Client: My target is a DUF2524 family protein from Bacillaceae, or possibly one domain of it: MTHQMEFLHEQLNNARLAVERNQQNDTGYSEAQQYIKLAEEALNEIMQSNDKEDNKEIQRATDLLRLLEETNQATT

The starting binder is this nanobody: QVQLVESGGGSVQPGESLRLSCQASGRSISNYIMAWYRQAPGKQRELVARIYTNGNAKYGDSAWGRFTISRDNTRNTVYLQMTSLNVEDTAVYYCNGIKLEPNPYEGFSEYWGRGTQVTVSS

The predicted pose of the binder on its target:
Amino acid sequence: MTHQMEFLHEQLNNARLAVERNQQNDTGYSEAQQYIKLAEEALNEIMQSNDKEDNKEIQRATDLLRLLEETNQATT
Amino acid sequence: QVQLVESGGGSVQPGESLRLSCQASGRSISNYIMAWYRQAPGKQRELVARIYTNGNAKYGDSAWGRFTISRDNTRNTVYLQMTSLNVEDTAVYYCNGIKLEPNPYEGFSEYWGRGTQVTVSS
């Protein structure tokens, strides 16, 4: 697990928590968007390194980001 | 693990209505994002409607304001009310559930029902 993959998962977890707060009380939209953006940037950097060993984790992260963005947009 | 079972499918004529049900068992769906998808022969599976844990809904283009997704967490059930059906709505309809996992390395878990056939023919 590279340092970039660890950073990506940290941002994904932060985004998940903010999305869940936004679903509950409408207070996490901007925070979730910030973490989603950080996760997207980290994912893009990992993809540019051409590290094909992480293809399955990259796909899972991509799917999770899409889900988090859709969920966050639906909760405001 | 949650198990999802769809019901309410059948054959109807254009313009008629159907109500699909998705009964969940094994786990409460109160913290699941639930959805209906459909797949017509020769086509890719497409989103029909999604309902989030707070009750807000998102609809795919195919629904066009004719379909309504709803959930009843006390009955552990999700519904799809379909009205003004036409021949192009003929498909297998699938119930879907997604749970965001607390462990970031697990991401989310996704569950599918076996589907229920809806046939609209004149």
């Amino acid at each position: 697990m590279t340092h970039q993959m660890e950073f990506l998962h940290e941002q994904l977890n932060n985004a998940r928590l903010a999305v869940e707060r936004n679903q509950q009380n409408d207070t996490g939209y901007s925070e979730a968007q910030q973490y989603i953006k950080l996760a997207e940037e980290a994912l893009n950097e990992i993809m540019q390194s051409n590290d094909k060993e992480d293809n399955k984790e990259i796909q899972r992260a991509t799917d999770l980001l899409r889900l988090l963005e859709e969920t966050n947009q639906a909760t405001t | 693990q949650v198990q999802l079972v769809e019901s309410g499918g059948g054959s109807v004529q254009p313009g008629e209505s159907l109500r699909l049900s998705c009964q969940a068992s094994g786990r409460s769906i109160s913290n699941y994002i639930m959805a209906w998808y459909r797949q017509a022969p020769g086509k890719q599976r497409e989103l029909v409607a999604r309902i989030y844990t707070n009750g807000n809904a998102k609809y795919g283009d195919s629904a066009w304001g004719r379909f309504t997704i709803s959930r009843d967490n006390t009955r552990n059930t999700v519904y799809l009310q379909m009205t003004s059906l036409n021949v192009e709505d003929t498909a297998v309809y699938y119930c879907n559930g997604i749970k965001l996992e607390p462990n970031p390395y697990e991401g989310f878990s996704e569950y599918w029902g076996r589907g229920t056939q809806v046939t609209v023919s004149s």

How does it sit?

Consultant: The structures here are computed, not measured, so every effect on binding is a prediction. Numbering runs sequentially along each chain, without an antibody scheme.

The nanobody lies against a mostly helical surface. In CDR3, I98, L100 and F108 gather around the target's L64, L67 and L68. The backbones of binder E101 and P102 hydrogen-bond to target R16, while P104 and Y105 rest near target H9. In CDR2, Y52 lies on target T71 and A74, T53 hydrogen-bonds to target Q23, and N56 to the backbone of A74. Binder R50 and K58 form salt bridges with target E70.

Client: What does I33->N/P102->E do?

Consultant: I33, in CDR1, grazes target L67 and T71, and P102 makes its backbone bond to R16. The variant is predicted to bind worse, so the starting design remains the incumbent. No reliable placement emerges. Freeing a backbone that proline restrains could hurt, as could adding polarity beside a leucine.

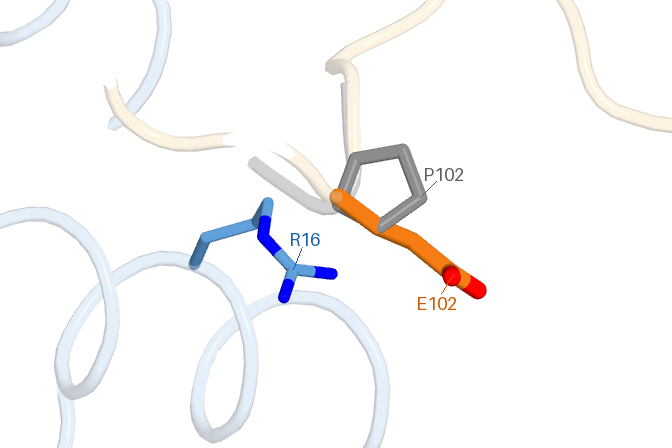
P102->E near target R16, with the variant laid onto the earlier pose, the old side chain gray, the new one orange and the target blue. Only one of the repeated predictions is pictured each time, with dashes for its possible hydrogen bonds; the discussion ignores those that don't recur across predictions.

Client: And Y52->V, where the ring lies on target T71 and A74?

Consultant: It is predicted to bind worse, and its position on the target is uncertain. Valine is hydrophobic but short, and probably cannot cover the surface that the flat ring does.

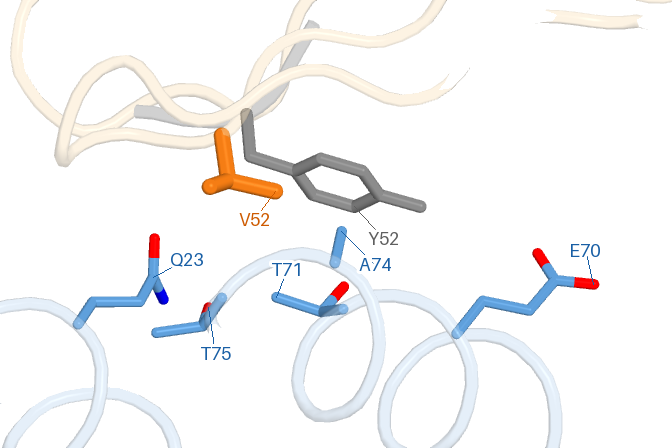
Y52->V with target Q23, T71 and A74.

Client: What about K58->R? The lysine pairs with target E70.

Consultant: This variant is predicted to bind better and becomes the incumbent. Although the charge is preserved, R58 settles against target A74 instead of making the salt bridge. Its longer side chain and flat tip may fit this end of the helix more comfortably.

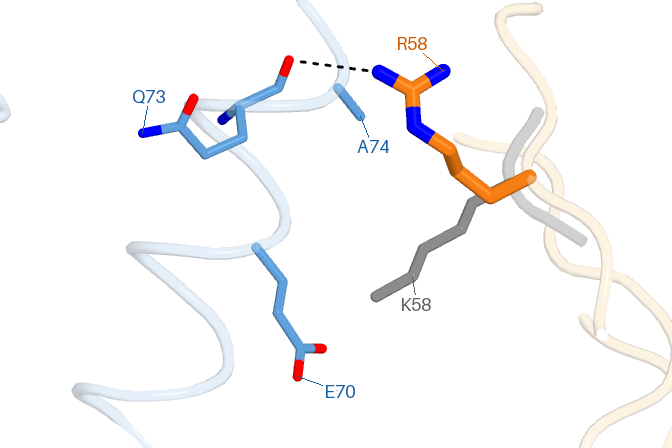
K58->R with target E70, Q73 and A74.

Client: With R58 in place, how does L100->Y/G107->V fare?

Consultant: L100 sits against target R16, L67 and L68, and G107 just brushes target L64. The pair is predicted to bind far worse, with no dependable arrangement to inspect. Tyrosine may push a hydroxyl among the leucines, or valine may strain a loop that needs glycine's flexibility.

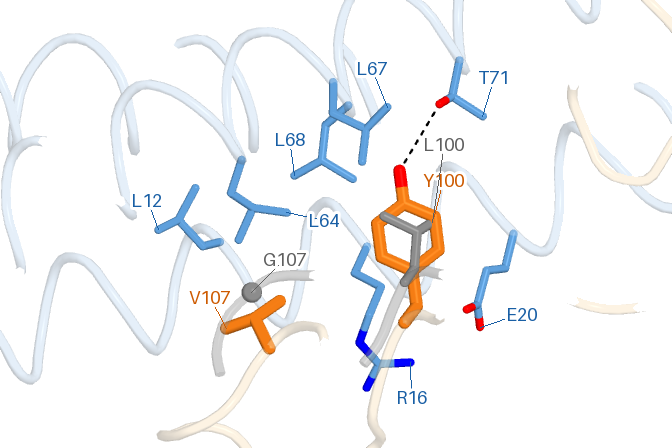
L100->Y/G107->V with target R16, L64, L67 and L68.

Client: N103 has no lasting contact with the target. What happens with N103->D?

Consultant: The variant is predicted to bind worse and is dropped. D103 also finds no steady partner, while binder Y52 picks up contact with target E70. The contacts do not explain the decline.

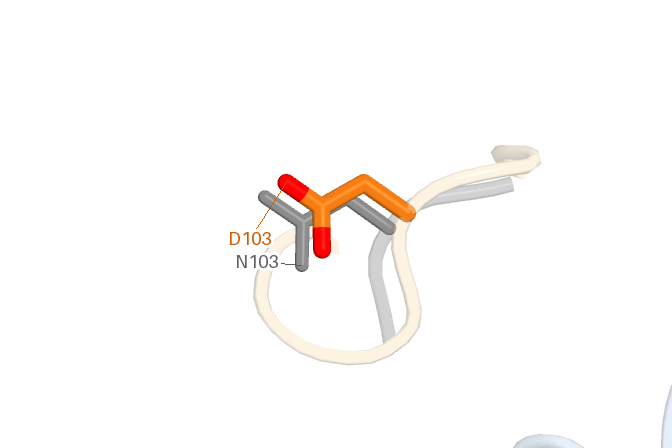
N103->D, with no target residue near enough to draw.

Client: How about Y52->L/I98->M?

Consultant: Y52 covers target T71 and A74, and in the incumbent I98 only skims target L67. This combination is predicted to bind much worse, and its placement is unresolved. Together with the valine result, it suggests that an aliphatic side chain replaces the ring poorly, though M98 may share the blame.

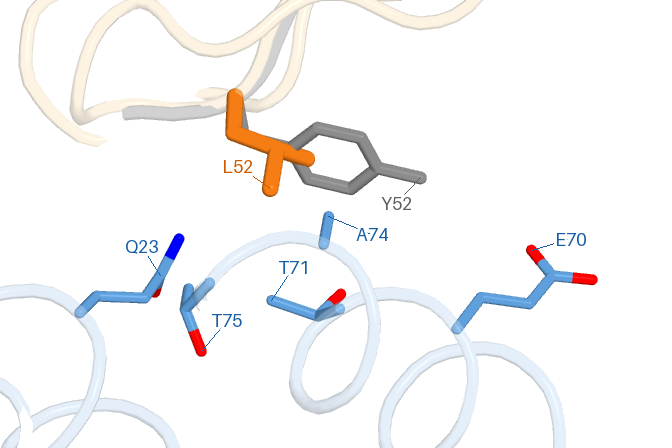
Y52->L near target T71 and A74, with the variant laid onto the earlier pose.

Client: What of L100->F/N103->D?

Consultant: L100 contacts target R16, L67 and L68, while N103 has no regular partner. The variant is predicted to bind far better, and both changes enter the incumbent. F100 keeps the leucine's contacts and extends to target L64 and T71, while D103 stays unengaged. Since N103->D alone is unfavorable in the same background, phenylalanine is the likely source of the gain, probably by filling the hydrophobic patch more completely.

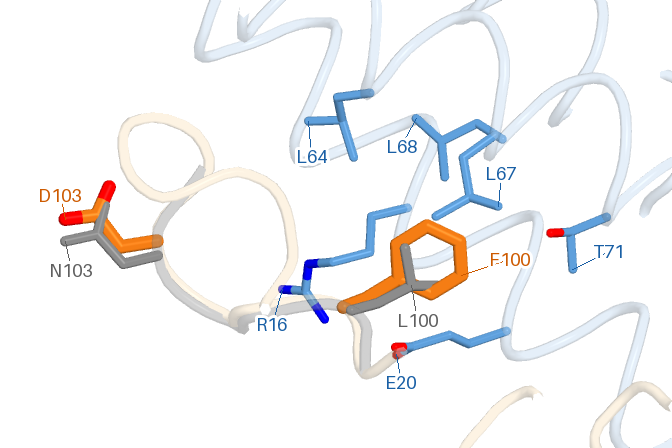
L100->F/N103->D with target R16, L64, L67, L68 and T71.

Client: From there, what does N56->K/F100->W do?

Consultant: N56 rests on target A74 and hydrogen-bonds to the backbones of A74 and T76, and F100 occupies the leucine patch. The result is predicted to bind far worse, without a trustworthy pose. Tryptophan may be too bulky, and lysine is poorly shaped to reproduce asparagine's close backbone bonds. Either could be responsible.

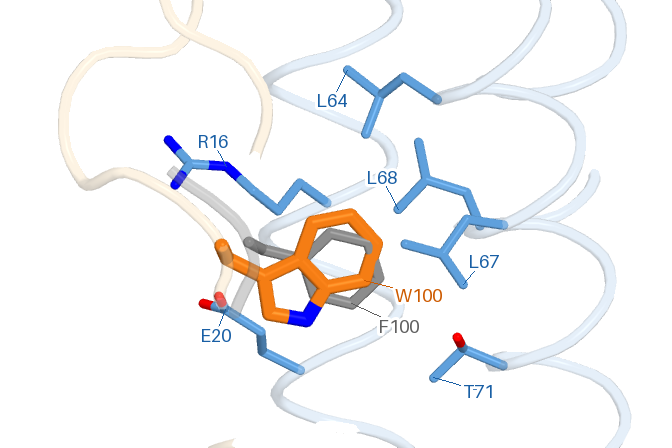
F100->W with target R16, L64, L67 and L68.

Client: And Y52->N, replacing the ring on target T71 and A74?

Consultant: That is predicted to bind far worse. N52 makes only glancing contact with target Q23, and its neighbors lose hydrogen bonds: T53 to target Q23, N56 to the A74 backbone, and R58 to the target's Q73 backbone, a bond present in the incumbent. The tyrosine therefore seems to position the surrounding CDR2 as well as supply its own packing.

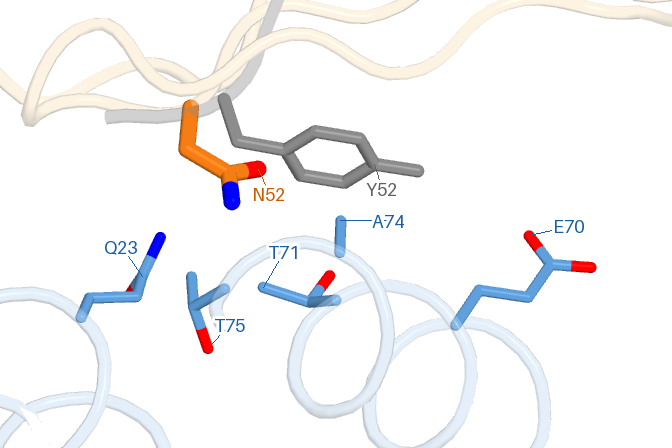
Y52->N with target Q23, T71 and A74.

Client: What happens with F100->K/P102->D?

Consultant: F100 lies among the target's leucines, and the P102 backbone binds target R16. The variant is predicted to bind much worse and cannot be placed with confidence. Lysine would bring positive charge into a nonpolar site beside an arginine. Aspartate might seem a natural partner for R16, but the existing bond uses the backbone, which proline may hold in position.

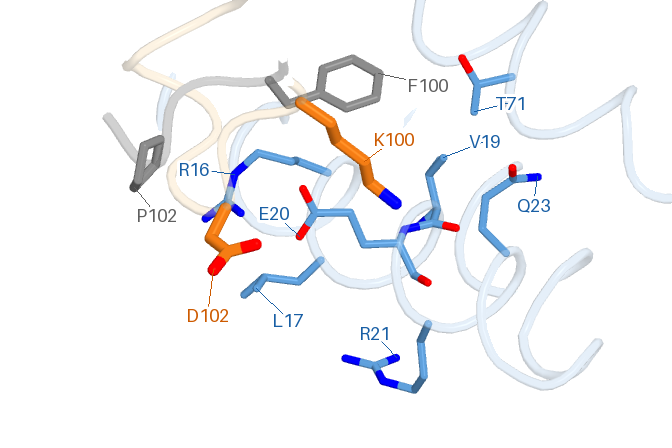
F100->K/P102->D near target R16, E20 and T71, with the variant laid onto the earlier pose.

Client: How does T53->V/N54->V compare?

Consultant: T53 hydrogen-bonds to target Q23, while N54 leans on Q23 and bonds to the target's A74 backbone. This pair is predicted to bind far worse. Both valines touch Q23, but those hydrogen bonds are gone. Nonpolar contact apparently fails to compensate, though the variant does not separate the two positions.

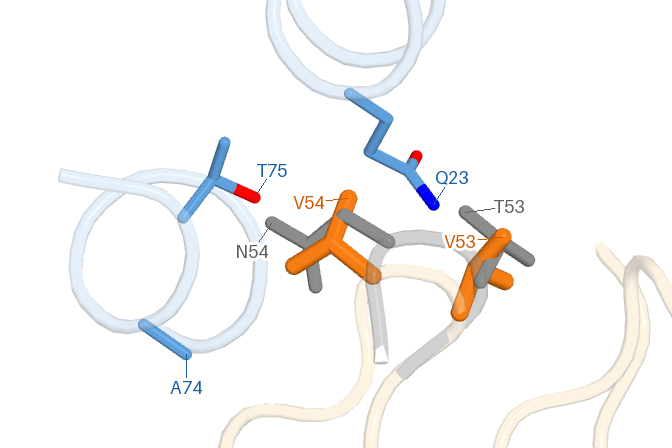
T53->V/N54->V with target Q23, A74 and T75.

Client: And N56->M/P104->L?

Consultant: N56 bonds to the target backbone at A74 and T76, and P104 nestles against target H9 and N13. The variant is predicted to bind far worse. M56 still touches A74 but makes no hydrogen bond, and L104 has no stable contact. Binder E101 and P102 also lose their bonds to target R16, suggesting that CDR3 shifts. New packing of I98 on target L67 and Y105 on target E57 does not make up the difference.

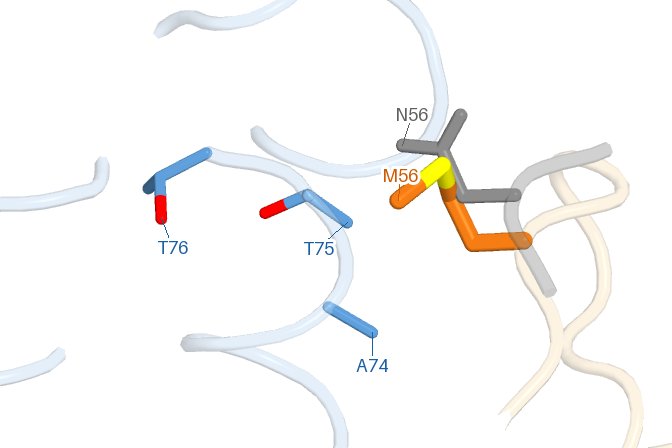
N56->M with target A74, T75 and T76.

Client: What about P104->S/Y105->F? Both old residues touch target H9, and the proline also meets N13.

Consultant: With these changes the nanobody is predicted to bind much worse. F105 reaches target M1, H9 and E57, binder R50 and Y52 engage target E70, and I98 meets target L67. However, S104 holds nothing steadily, and the bond from P102 to target R16 disappears. The added contacts may be worth less than the loop shape that proline supports.

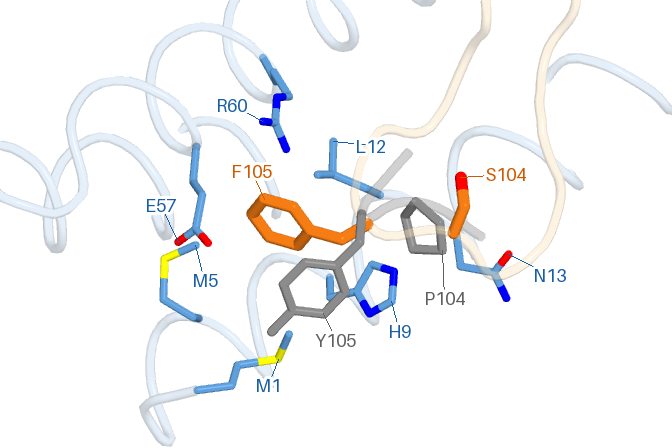
P104->S/Y105->F with target M1, H9, N13 and E57.

Client: What does P104->R do alone, at that same spot on target H9 and N13?

Consultant: It is predicted to bind far worse. R104 finds no lasting partner, and P102 again loses its bond to target R16. Even R58, over in CDR2, lets go of target Q73 and A74. This isolates position 104 and suggests that its compact, rigid ring helps seat the whole binder.

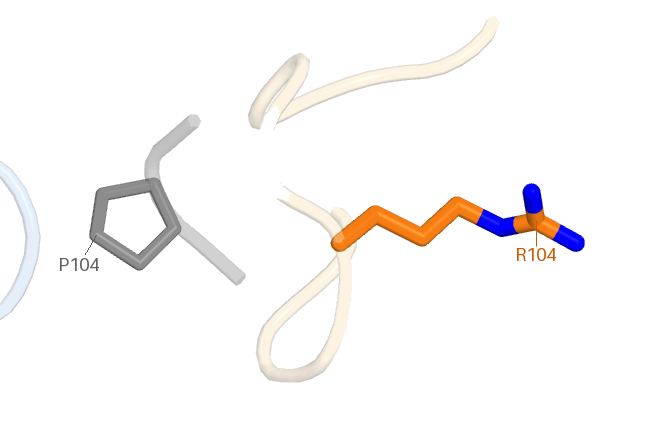
P104->R, with the old binder laid onto the new pose and no target residue near enough to draw.

Client: How about R58->L/E106->W?

Consultant: R58 bonds to the target's Q73 backbone and rests on A74, whereas E106 has no consistent contact. The pair is predicted to bind far worse. L58 disengages, while W106 lands on target H9 and R60. Binder R50 gains a salt bridge to target E70 and I98 meets target L67, but P102 loses target R16 and P104 loses target N13. The tryptophan may gain its foothold by displacing the loop, although the loss at 58 could also matter.

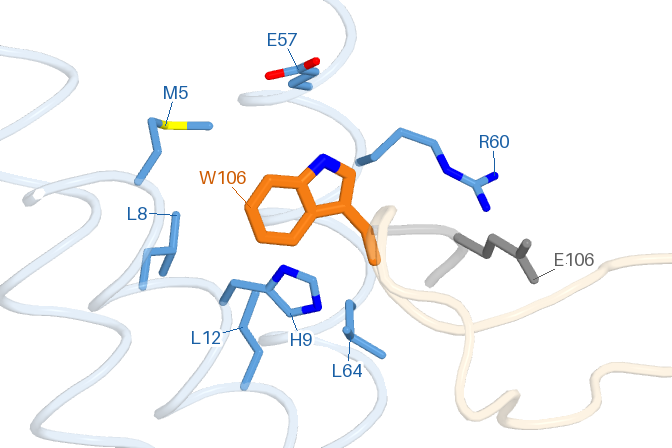
E106->W with target H9, L12, E57 and R60.

Client: And N56->S/F100->E?

Consultant: N56 holds the backbone at the target's C-terminal end, and F100 covers the leucine patch. This variant is predicted to bind much worse, leaving no clear binding geometry. Burying glutamate among leucines is probably costly even with target R16 nearby, and serine may be too short for asparagine's bonds.

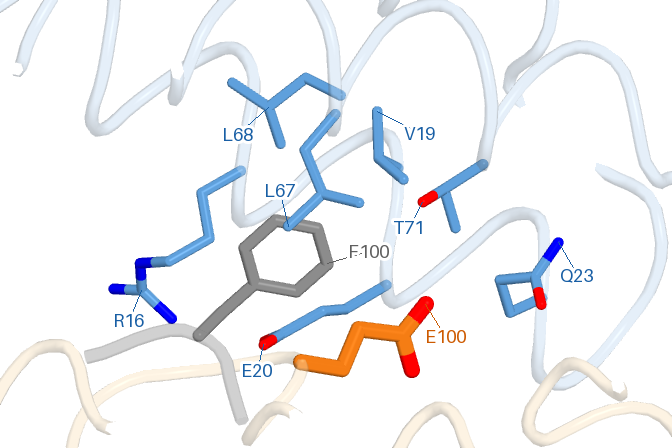
F100->E near target R16, L67 and L68, with the variant laid onto the earlier pose.

Client: What about F100->M alone? The ring touches target R16, L64, L67, L68 and T71.

Consultant: The methionine version is predicted to bind far worse, and no convincing pose appears. Hydrophobicity alone seems insufficient here. A flexible chain probably cannot match the broad, rigid face of phenylalanine.

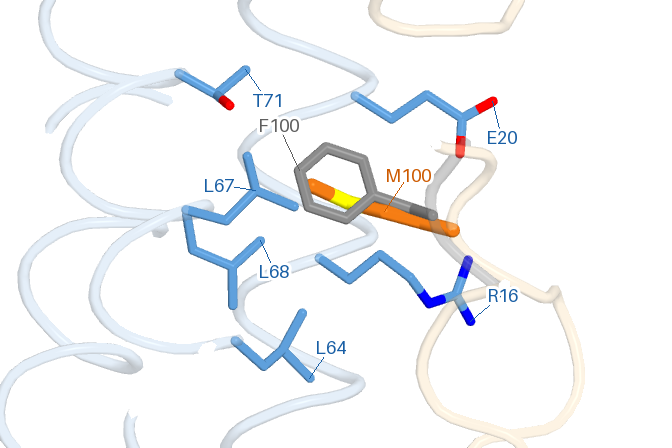
F100->M with target R16, L64, L67, L68 and T71.

Client: How does T53->P/R58->Q fare?

Consultant: T53 hydrogen-bonds to target Q23, and R58 engages the target's Q73 backbone and A74. The variant is predicted to bind better, and both changes are carried forward. P53 rests against Q23, while Q58 only grazes A74. Binder N54 gains a backbone hydrogen bond to Q23, and I33 settles onto target L67. Proline may shape CDR2 so that the neighboring backbone takes over threonine's role, but neither change is isolated.

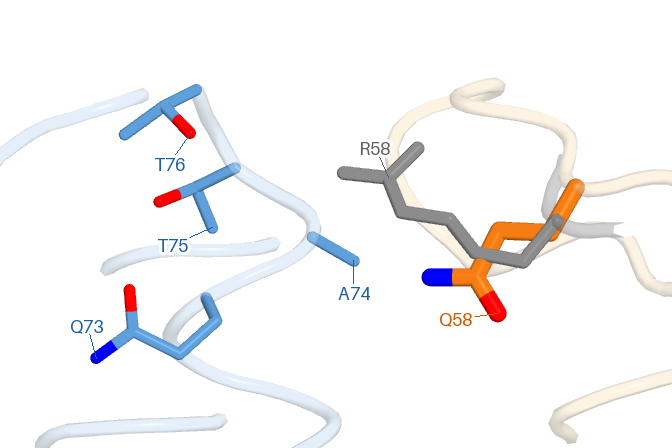
R58->Q with target Q73, A74, T75 and T76.

Client: And N56->G, where the asparagine touches target A74 and bonds to its backbone?

Consultant: It is predicted to bind far worse, so the incumbent stands. G56 keeps no steady contact. The lost hydrogen bond and packing are the likely cause, perhaps along with a looser loop. That fits the paired variants carrying lysine, methionine or serine here.

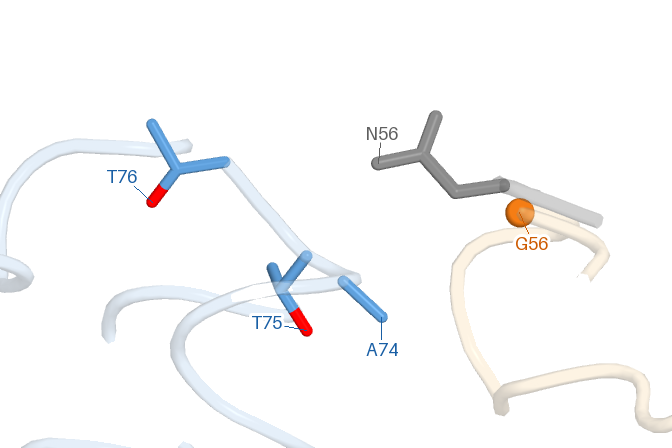
N56->G with target A74, T75 and T76.

Client: Which design comes out best overall?

Consultant: The one carrying T53->P/K58->Q/L100->F/N103->D relative to the start: QVQLVESGGGSVQPGESLRLSCQASGRSISNYIMAWYRQAPGKQRELVARIYPNGNAQYGDSAWGRFTISRDNTRNTVYLQMTSLNVEDTAVYYCNGIKFEPDPYEGFSEYWGRGTQVTVSS

It is predicted to bind far better than the starting nanobody, and its interface is modeled with confidence.

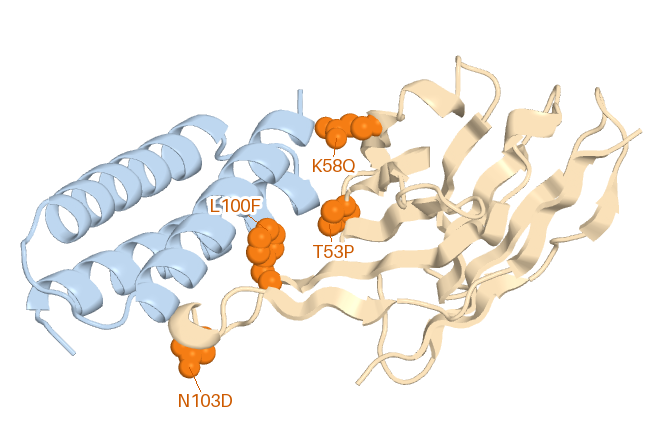
The whole final complex, with the target pale blue, the binder pale orange and side chains that differ from the start as orange spheres.

Client: So what does this target want from a binder?

Consultant: The predictions favor a closely fitted hydrophobic center. Phenylalanine at binder position 100 spans target R16, L64, L67, L68 and T71, with I33 and F108 alongside. Leucine and methionine do less well, and tyrosine, tryptophan and charged residues all appear in unfavorable variants, though only together with other changes.

In CDR2, they favor the tyrosine ring at 52 over target T71 and A74, and asparagine at 56 to bond with the target backbone. Target Q23 is well served by P53 and the backbone of N54, an arrangement seen together with Q58. A salt bridge from position 58 to target E70 appears dispensable.

In CDR3, they favor proline at 104 against target H9 and N13, with Y105 beside it and the backbones of E101 and P102 bonded to target R16. D103 is carried along without evidence of a benefit of its own. Avoid shrinking the aromatic anchors, putting charge into the leucine patch, stripping the side chain from 56, or gaining peripheral contacts at the expense of the backbone bonds to R16.